Client: The target is an acetyltransferase from Bacillales: MIIRKAIPTDAERLIVLMKHVEESKHMLYEPGERQTTSEQLEKRLTSSSEETVVFVAEEQTDLIGYLFAIGDTVKRKQHSVYLVIGVHQHCRAKGTGTQLLRAVETWAIDKMLHRIELTVLEKNTAAIALYKKMGFIVEGVKRDSICMDGEYANELYMAKLLKHASIQ

The starting binder is this nanobody: QVQLQESGGGLVQAGGSLRLSCAASGSTSNIQAMDWDRQAPGKQRELVATITRDDYTIYADSVKGRFTISRDNAKNTVYLQMNSLKPEDTAVYYCNAHAYGESGSTENYWGQGTQVTVSS

Structure prediction before any mutation:
């Protein structure tokens, strides 16, 4: 398994993977809701800014995981990035999420970022366990933020505050 | 700067109960959440329950309705009450604390673990 930054030619395989991960019903989009084309994603990957990075996990010729780290252009929030992570359901026991999170943490430290954050469905206990293992802390409950099959569900706000080697 | 010590593990028959304790010491004022995790032989560690600073609780589906996490702030101690125990609950149970460190970074502290064995 190789963790690397996504390149524009990954777009088609990445869209297929994102749609697969959305079938778990743990992502923001419902199964079938995503209309993003490979061309649209290719353009996004081509024009990536310094505030944003996309990592992929690759095994042989397959993409098995992804992580978007989305920075903010607002000056008061430029110390922080928001994460979106997806792992192929048959690859969750391989440490794919762990390796993706390690890669983004290294990148964030190199960029002198202080905070990496995400939201996660309260019911997604596997993802919560991964984030806690990686040092994320639950900061709060985002009540009734998702409507699923006519029922409201909570999300958790989670974040990790990064340690830098030099404090001057 | 946080030390954790688990206790209360042991051997129990299926259907029985145990109460685990996790005592925290050191810089406990910065603890934001406490977890119980478990690891069965040949399996990966899994989250069992968590309790946040604001007493919000989260449980794994496999233990909902049987296990209860609670906290005694005066003793800096978190408990896991385990009822209706099943052989599949057999594991080493670990206490885990999530805290802000002295540098302002988030830190993760683990206890040594306590064995729970449920006989059929």
């Amino acid at each position: 398994m190789i963790i690397r930054k996504a390149i524009p030619t990954d777009a088609e395989r990445l869209i297929v993977l994102m749609k697969h991960v959305e079938e778990s019903k743990h992502m923001l989009y419902e199964p079938g809701e995503r209309q993003t084309t490979s061309e649209q994603l290719e353009k996004r990957l081509t024009s990536s800014s310094e505030e944003t990075v996309v990592f992929v996990a690759e095994e042989q010729t397959d993409l098995i995981g992804y992580l978007f780290a989305i920075g903010d252009t607002v000056k008061r929030k430029q110390h922080s990035v928001y994460l979106v992570i997806g792992v192929h359901q048959h690859c969750r026991a391989k440490g794919t999420g762990t390796q993706l999170l390690r890669a983004v943490e290294t990148w964030a430290i190199d960029k002198m970022l202080h905070r990496i954050e995400l939201t996660v469905l309260e019911k997604n206990t596997a993802a919560i366990a991964l984030y806690k293992k990686m040092g994320f802390i639950v900061e709060g409950v985002k009540r009734d933020s998702i409507c699923m099959d006519g029922e409201y569900a909570n999300e958790l706000y989670m974040a990790k505050l990064l340690k830098h080697a030099s404090i001057q | 700067q946080v030390q954790l010590q688990e206790s209360g593990g042991g051997l129990v028959q299926a259907g029985g109960s145990l109460r685990l304790s996790c005592a925290a010491s050191g810089s406990t004022s910065n603890i934001q959440a406490m977890d119980w995790d478990r690891q069965a032989p040949g399996k990966q560690r899994e989250l069992v329950a968590t309790i946040t600073r604001d007493d919000y609780t989260i449980y794994a589906d496999s233990v909902k309705g049987r296990f209860t996490i609670s906290r005694d702030n005066a003793k800096n101690t978190v408990y896991l009450q385990m009822n209706s125990l099943k052989p599949e609950d057999t594991a080493v149970y670990y206490c885990n604390a999530h805290a802000y460190g002295e540098s302002g970074s988030t830190e993760n502290y683990w206890g040594q673990g306590t064995q729970v064995t449920v006989s059929s």

Consultant: All structures and binding outcomes here are computed, and would need experiments to confirm them.

Client: Does the binder variant with p.Tyr56Trp and p.Ser105Ile improve predicted binding over our reference, the starting design?

Consultant: No, predicted binding declines. In the binder, Tyr56 of CDR2 hydrogen-bonds to target Glu122 and rests against Val141 and Leu156, while Ser105 of CDR3 touches target Lys163. The variant has no reliable modelled placement, so its contacts are unknown. Tryptophan's bulk or missing hydroxyl may be a problem.

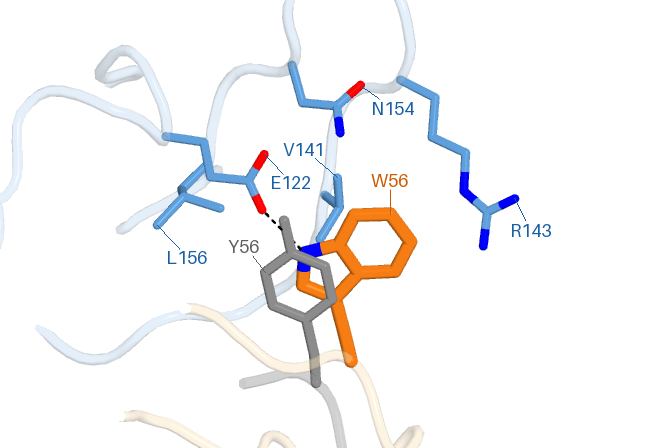
Binder mutation p.Tyr56Trp is shown with the old side chain gray, the new one orange, and target residues including Glu122, Val141 and Leu156 blue. The close-ups each come from a single predicted structure, whose polar contacts are dashed; the text goes by what most predictions agree on, which may be fewer bonds.

Client: True or false: p.Thr52Lys with p.Ser105Leu boosts predicted affinity.

Consultant: False; predicted affinity goes down. Binder Thr52 in CDR2 lies against target Val138, and binder Ser105 against target Lys163. No dependable complex emerges, perhaps because a charge lands beside valine and a greasy group beside lysine.

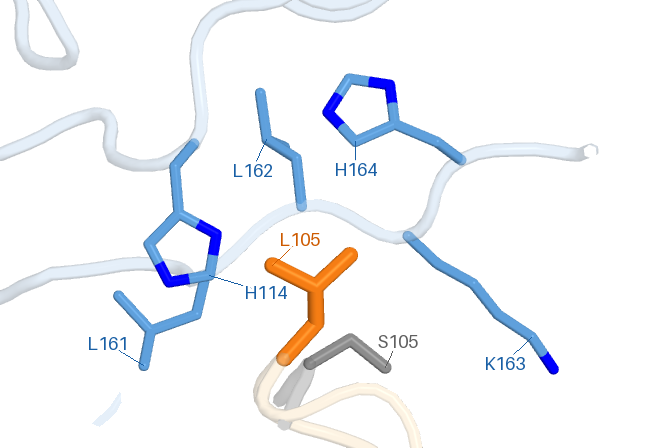
Mutation p.Ser105Leu is overlaid on the reference pose near target Leu161 and Lys163.

Client: Would p.Ala33Tyr with p.His98Asp outcompete the reference?

Consultant: No, it is expected to lose. Binder Ala33 in CDR1 grazes target Lys132, and binder His98 in CDR3 meets target Lys132 and Ile137. The new arrangement is uncertain, but tyrosine may crowd the site, or aspartate may cover the isoleucine poorly.

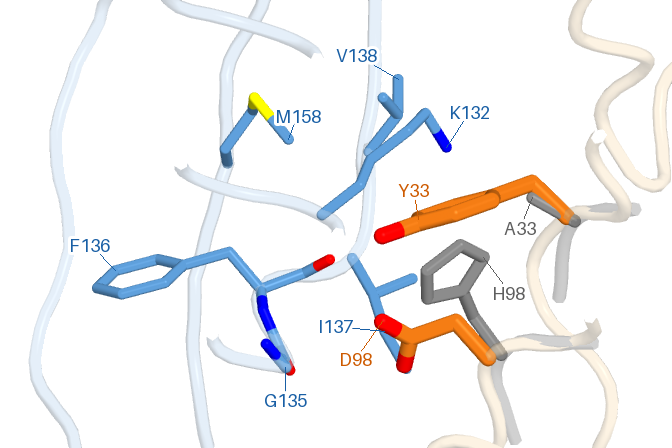
Mutations p.His98Asp and p.Ala33Tyr are overlaid on the reference pose near target Lys132 and Ile137.

Client: Does p.Ala99Arg with p.Tyr100Met improve modelled binding?

Consultant: No, modelled binding weakens. In the binder's CDR3, Ala99 only brushes target Ile137, whereas Tyr100 covers target Ile137 and Leu161. The variant cannot be placed reliably; this hydrophobic patch may prefer an aromatic ring and no added charge.

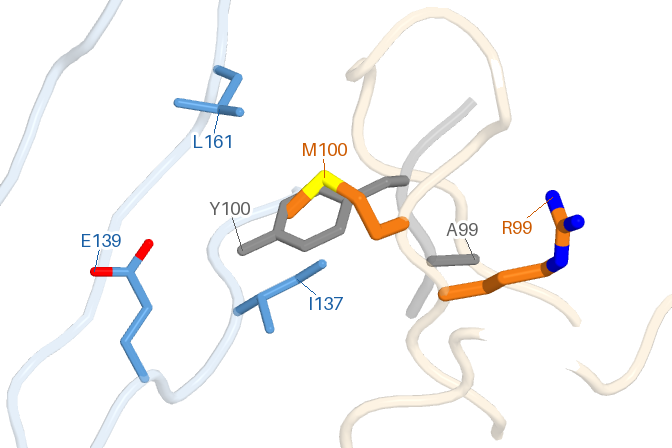
Mutations p.Tyr100Met and p.Ala99Arg appear with target Ile137, Glu139 and Leu161.

Client: True or false: p.Tyr56Ile with p.Ile58Leu, both in CDR2, raises computed affinity.

Consultant: False; computed affinity stays about level, and the reference stands. Binder Ile56 touches target Gly140 and Val141 but lacks tyrosine's hydrogen bond to Glu122. Binder Leu58 nestles against target Glu122, Ile128 and Leu156, where isoleucine only skims Thr125 and Leu156. Binder Glu107 also gains a salt bridge to target Lys163. The gains and losses may cancel.

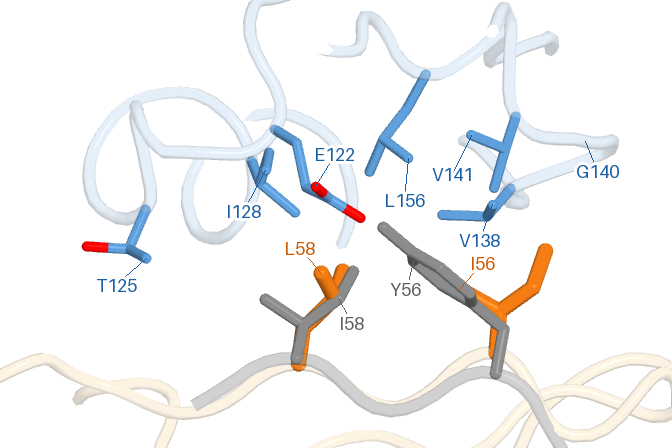
Mutations p.Tyr56Ile and p.Ile58Leu appear with target Glu122, Ile128, Val141 and Leu156.

Client: Would p.Gln32Asp with p.Tyr100Glu beat the reference for the target?

Consultant: No, it is predicted to lose. Binder Gln32, in CDR1, and Tyr100 both lean on target Ile137. No trustworthy pose results, plausibly because carboxylates are costly to bury against a hydrophobic surface.

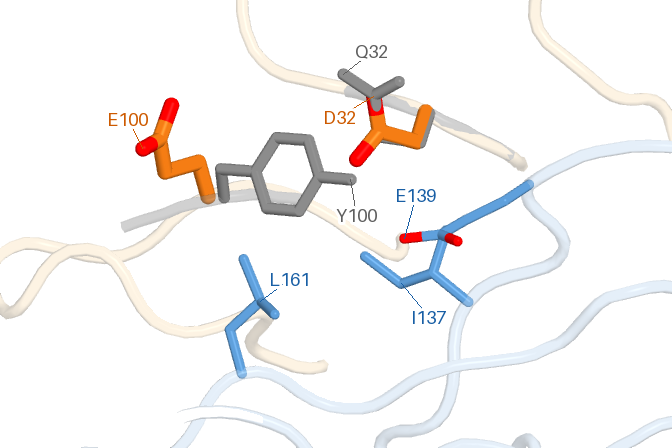
Mutations p.Tyr100Glu and p.Gln32Asp are overlaid on the reference pose near target Ile137, Glu139 and Leu161.

Client: Is binding predicted to improve with p.Gln32Tyr and p.His98Arg?

Consultant: No, it is predicted to decline. Both original residues touch target Ile137, and binder His98 also meets target Lys132. The new contacts are unresolved, though arginine might repel that lysine.

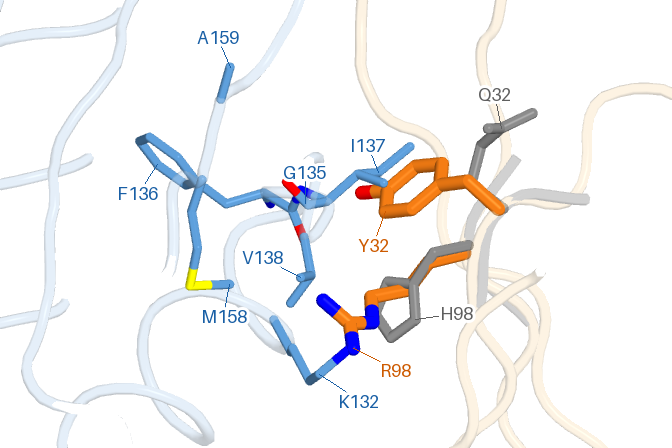
Mutations p.His98Arg and p.Gln32Tyr are overlaid on the reference pose near target Lys132, Ile137 and Val138.

Client: True or false: p.Asp35Ser with p.Tyr100Arg increases expected affinity.

Consultant: False; expected affinity falls. Binder Asp35 in CDR1 forms a salt bridge with target Lys132, which serine cannot replace, and arginine puts a charge where tyrosine covers target Ile137 and Leu161. Either could explain why no convincing complex appears.

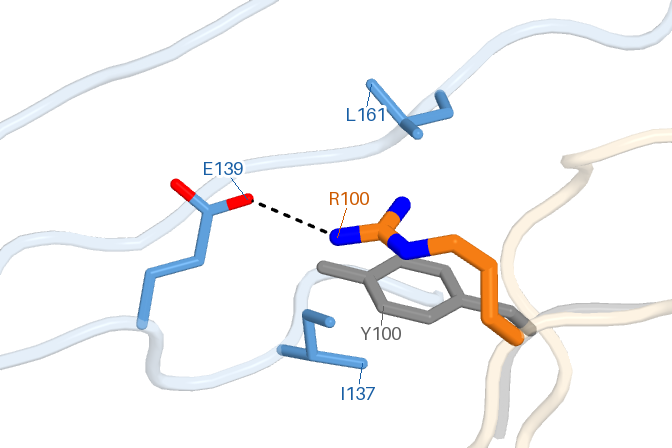
Mutation p.Tyr100Arg appears with target Ile137, Glu139 and Leu161.

Client: Would p.Ala99Val with p.Glu107Leu outcompete the reference?

Consultant: No, it loses in the prediction. These CDR3 positions originally just graze target Ile137 and Lys163, respectively, and the variant's placement is unclear. Such faint contacts do not explain the decline.

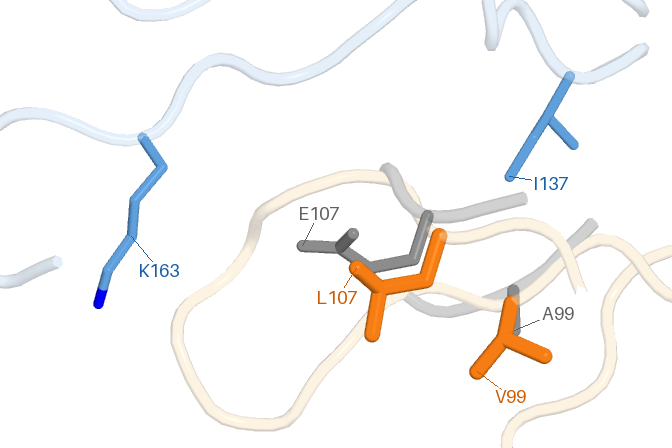
Mutations p.Ala99Val and p.Glu107Leu appear with target Ile137 and Lys163.

Client: Does p.Ile58Thr with p.Ser105Phe improve computed binding?

Consultant: No, computed binding drops. Binder Ile58 skims target Thr125 and Leu156, and binder Ser105 touches target Lys163. Without a credible new pose the cause is open, though every variant with a large hydrophobic residue at 105 fares worse.

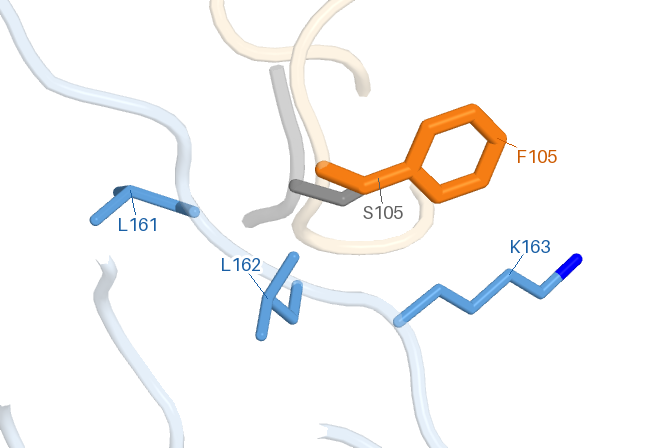
Mutation p.Ser105Phe appears with target Leu161, Leu162 and Lys163.

Client: True or false: p.Thr50Glu with p.Thr106Ile boosts modelled affinity.

Consultant: False; modelled affinity goes down. Binder Thr50 in CDR2 hydrogen-bonds to target Lys132. Binder Thr106 in CDR3 hydrogen-bonds to the target backbone at Gly135 and Leu161, tucked among Ile137, Lys160 and Leu161. The variant finds no clear position, and isoleucine's lack of a hydroxyl may contribute.

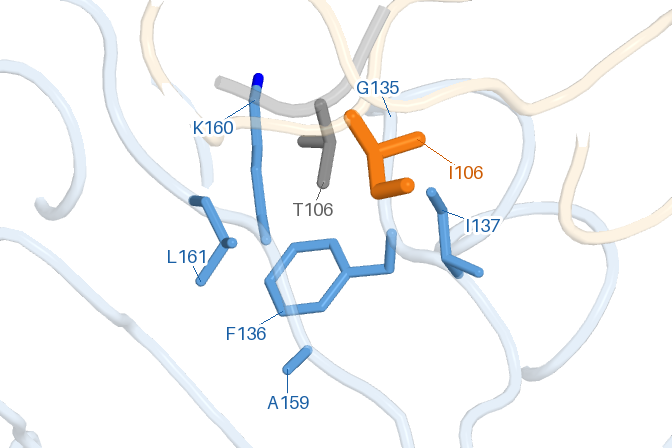
Mutation p.Thr106Ile is overlaid on the reference pose near target Gly135, Ile137 and Leu161.

Client: Would p.Gln32Tyr with p.Thr52Ile win against the reference?

Consultant: No, it is expected to lose. The original residues sit against target Ile137 and Val138, respectively. More hydrophobic replacements look reasonable there, yet give no reliable complex. The contacts offer no clear explanation.

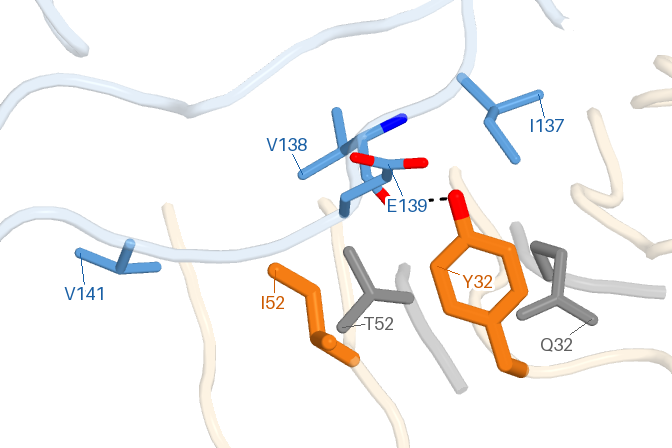
Mutations p.Gln32Tyr and p.Thr52Ile appear with target Ile137, Val138, Glu139 and Val141.

Client: Is predicted binding better with p.Ala99Val and p.Thr106Asn?

Consultant: No, predicted binding is worse. Binder Ala99 hardly reaches target Ile137, while binder Thr106 combines packing with hydrogen bonds to the target backbone. The new geometry is uncertain; asparagine is polar too, but may lack the shape to do both jobs.

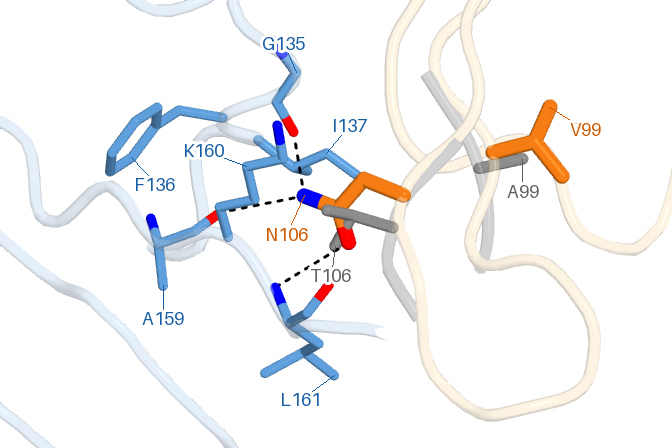
Mutations p.Thr106Asn and p.Ala99Val appear with target Gly135, Ile137, Lys160 and Leu161.

Client: True or false: p.Asp54Gly with p.Gly104Arg raises predicted affinity.

Consultant: True, predicted affinity goes up, and this variant becomes the reference. Binder position 54 in CDR2 has no lasting target contact before or after, and position 104 in CDR3 only brushes target His114 and Leu161 either way. The contacts do not explain the gain; altered charge or loop flexibility might.

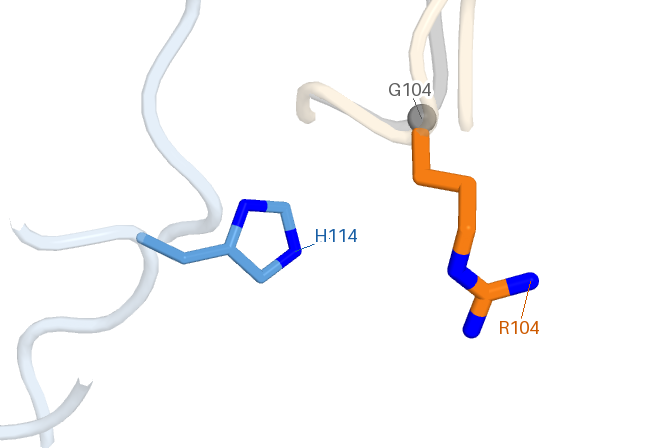
Mutation p.Gly104Arg appears with target His114.

Client: Would adding p.Gln32Met and p.Tyr56His outcompete this new reference?

Consultant: Yes, by a wide predicted margin, and both carry forward. Binder residue 32 shifts its packing from target Ile137 to Glu139. Binder His56 keeps the hydrogen bond to target Glu122 and the contact with Val141, but leaves Leu156.

Elsewhere, binder framework residue Asp37 gains a salt bridge to target Lys132, while binder Ala33 and Leu47 pick up target Val138 and Thr125, respectively. Binder Thr50 and Thr52 lose their packing on target Lys132 and Val138, and binder Thr106 loses its backbone-to-backbone bond with target Leu161. The interface may be settling into a better fit, though neither mutation can be credited alone.

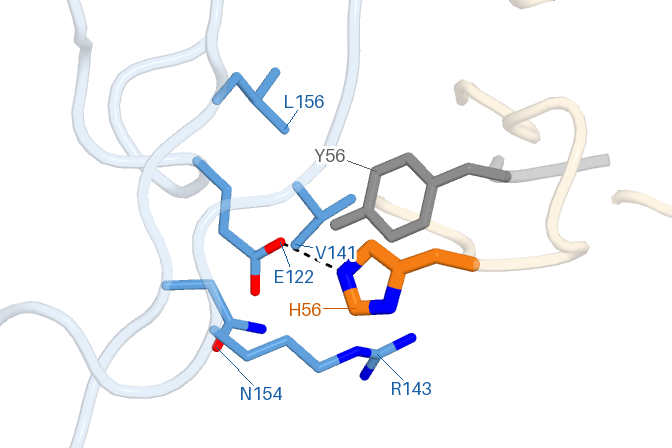
Mutation p.Tyr56His appears with target Glu122, Val141 and Leu156.

Client: Compared with that reference, does p.Tyr59Thr with p.Thr106Pro improve modelled binding?

Consultant: No, modelled binding declines sharply. Binder Tyr59 in CDR2 scarcely meets target Thr125, but binder Thr106 still fits against target Ile137, Lys160 and Leu161 and bonds to the Leu161 backbone. No dependable pose remains. Proline removes the hydroxyl and may distort the loop.

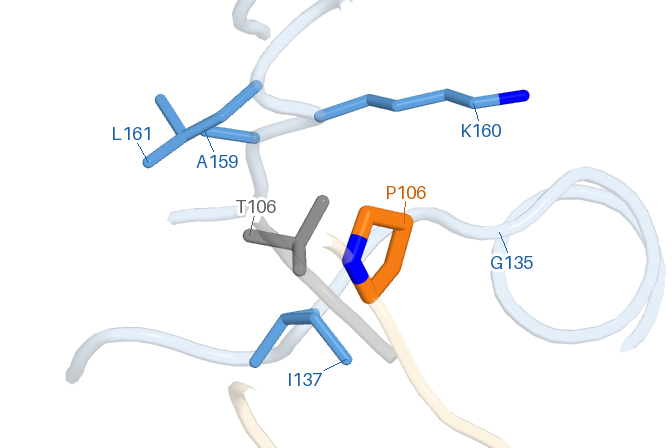
Mutation p.Thr106Pro appears with target Ile137, Lys160 and Leu161.

Client: True or false: p.Met32Lys with p.Asn108Met increases computed affinity.

Consultant: False; computed affinity falls steeply. Binder residue 32 moves from target Glu139 back to Ile137. Binder Asn108 in CDR3 hydrogen-bonds to the target backbone at Lys132 and Phe136, whereas methionine merely rests on target Gly135. Binder Thr50 regains its hold on target Lys132, but binder Asp37 loses its salt bridge there, and binder Ala33 leaves target Val138. Losing those polar anchors probably matters.

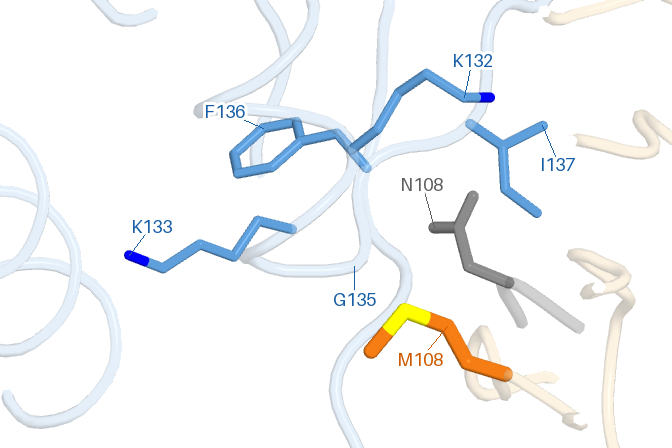
Mutation p.Asn108Met appears with target Lys132, Gly135 and Phe136.

Client: Would p.His98Gln with p.Ser103Gly outcompete the reference?

Consultant: Yes, it is predicted to, and both CDR3 mutations are kept. Like histidine, binder Gln98 contacts target Lys132, Ile137 and Val138 and hydrogen-bonds to the Val138 backbone. Binder Gly103 grazes target Lys163, where serine has no persistent contact. Binder Asn96 goes from touching target Lys132 to hydrogen-bonding with it, which may help, although binder Ala33 loses target Val138.

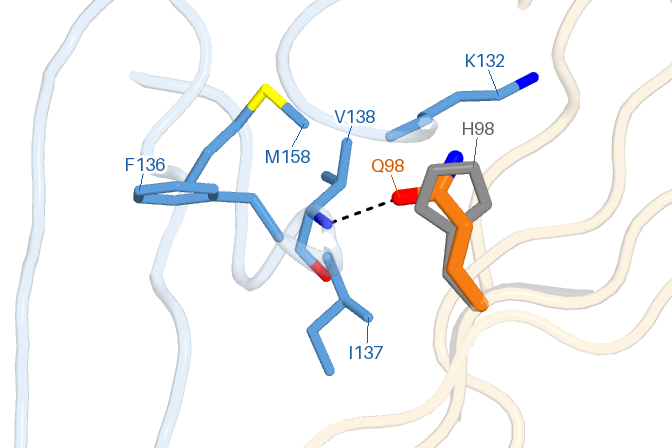
Mutation p.His98Gln appears with target Lys132, Ile137 and Val138.

Client: Which design is best overall?

Consultant: The one carrying p.Gln32Met, p.Asp54Gly, p.Tyr56His, p.His98Gln, p.Ser103Gly and p.Gly104Arg. It is predicted to bind far better than the start, with a confidently modelled interface.

Its sequence is: QVQLQESGGGLVQAGGSLRLSCAASGSTSNIMAMDWDRQAPGKQRELVATITRGDHTIYADSVKGRFTISRDNAKNTVYLQMNSLKPEDTAVYYCNAQAYGEGRSTENYWGQGTQVTVSS

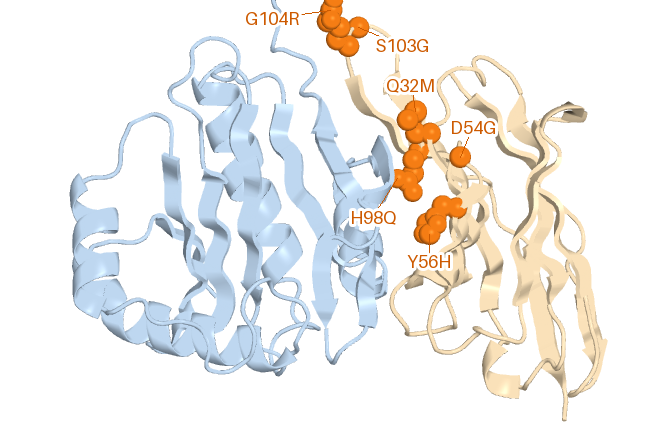
The final complex shows the target in pale blue and the binder in pale orange, with side chains that differ from the start as orange spheres.

Client: What does this target want from a binder?

Consultant: The predictions favor surrounding target Lys132 with acidic and polar partners: binder Asp35 and Asp37 for salt bridges, Asn96 for a hydrogen bond, and Trp110 packed alongside. They also favor side chains that hydrogen-bond to the target's exposed backbone, as binder Gln98, Thr106 and Asn108 do.

Over target Ile137 and Glu139, they favor uncharged packing from binder Met32 and Tyr100, with the tyrosine also bonding to target Glu139 and covering Leu161. At the edges, binder His56 offers target Glu122 a hydrogen bond, binder Leu47 and Ile58 supply hydrophobic packing, and binder Glu107 pairs with target Lys163.

Because the mutations come in pairs, lessons about single positions are inferences. Still, the predictions argue against charges at binder positions 32, 98 and 100, bulky hydrophobic residues at 105, enlarging Ala99, and replacing Asp35, Tyr100, Thr106 or Asn108.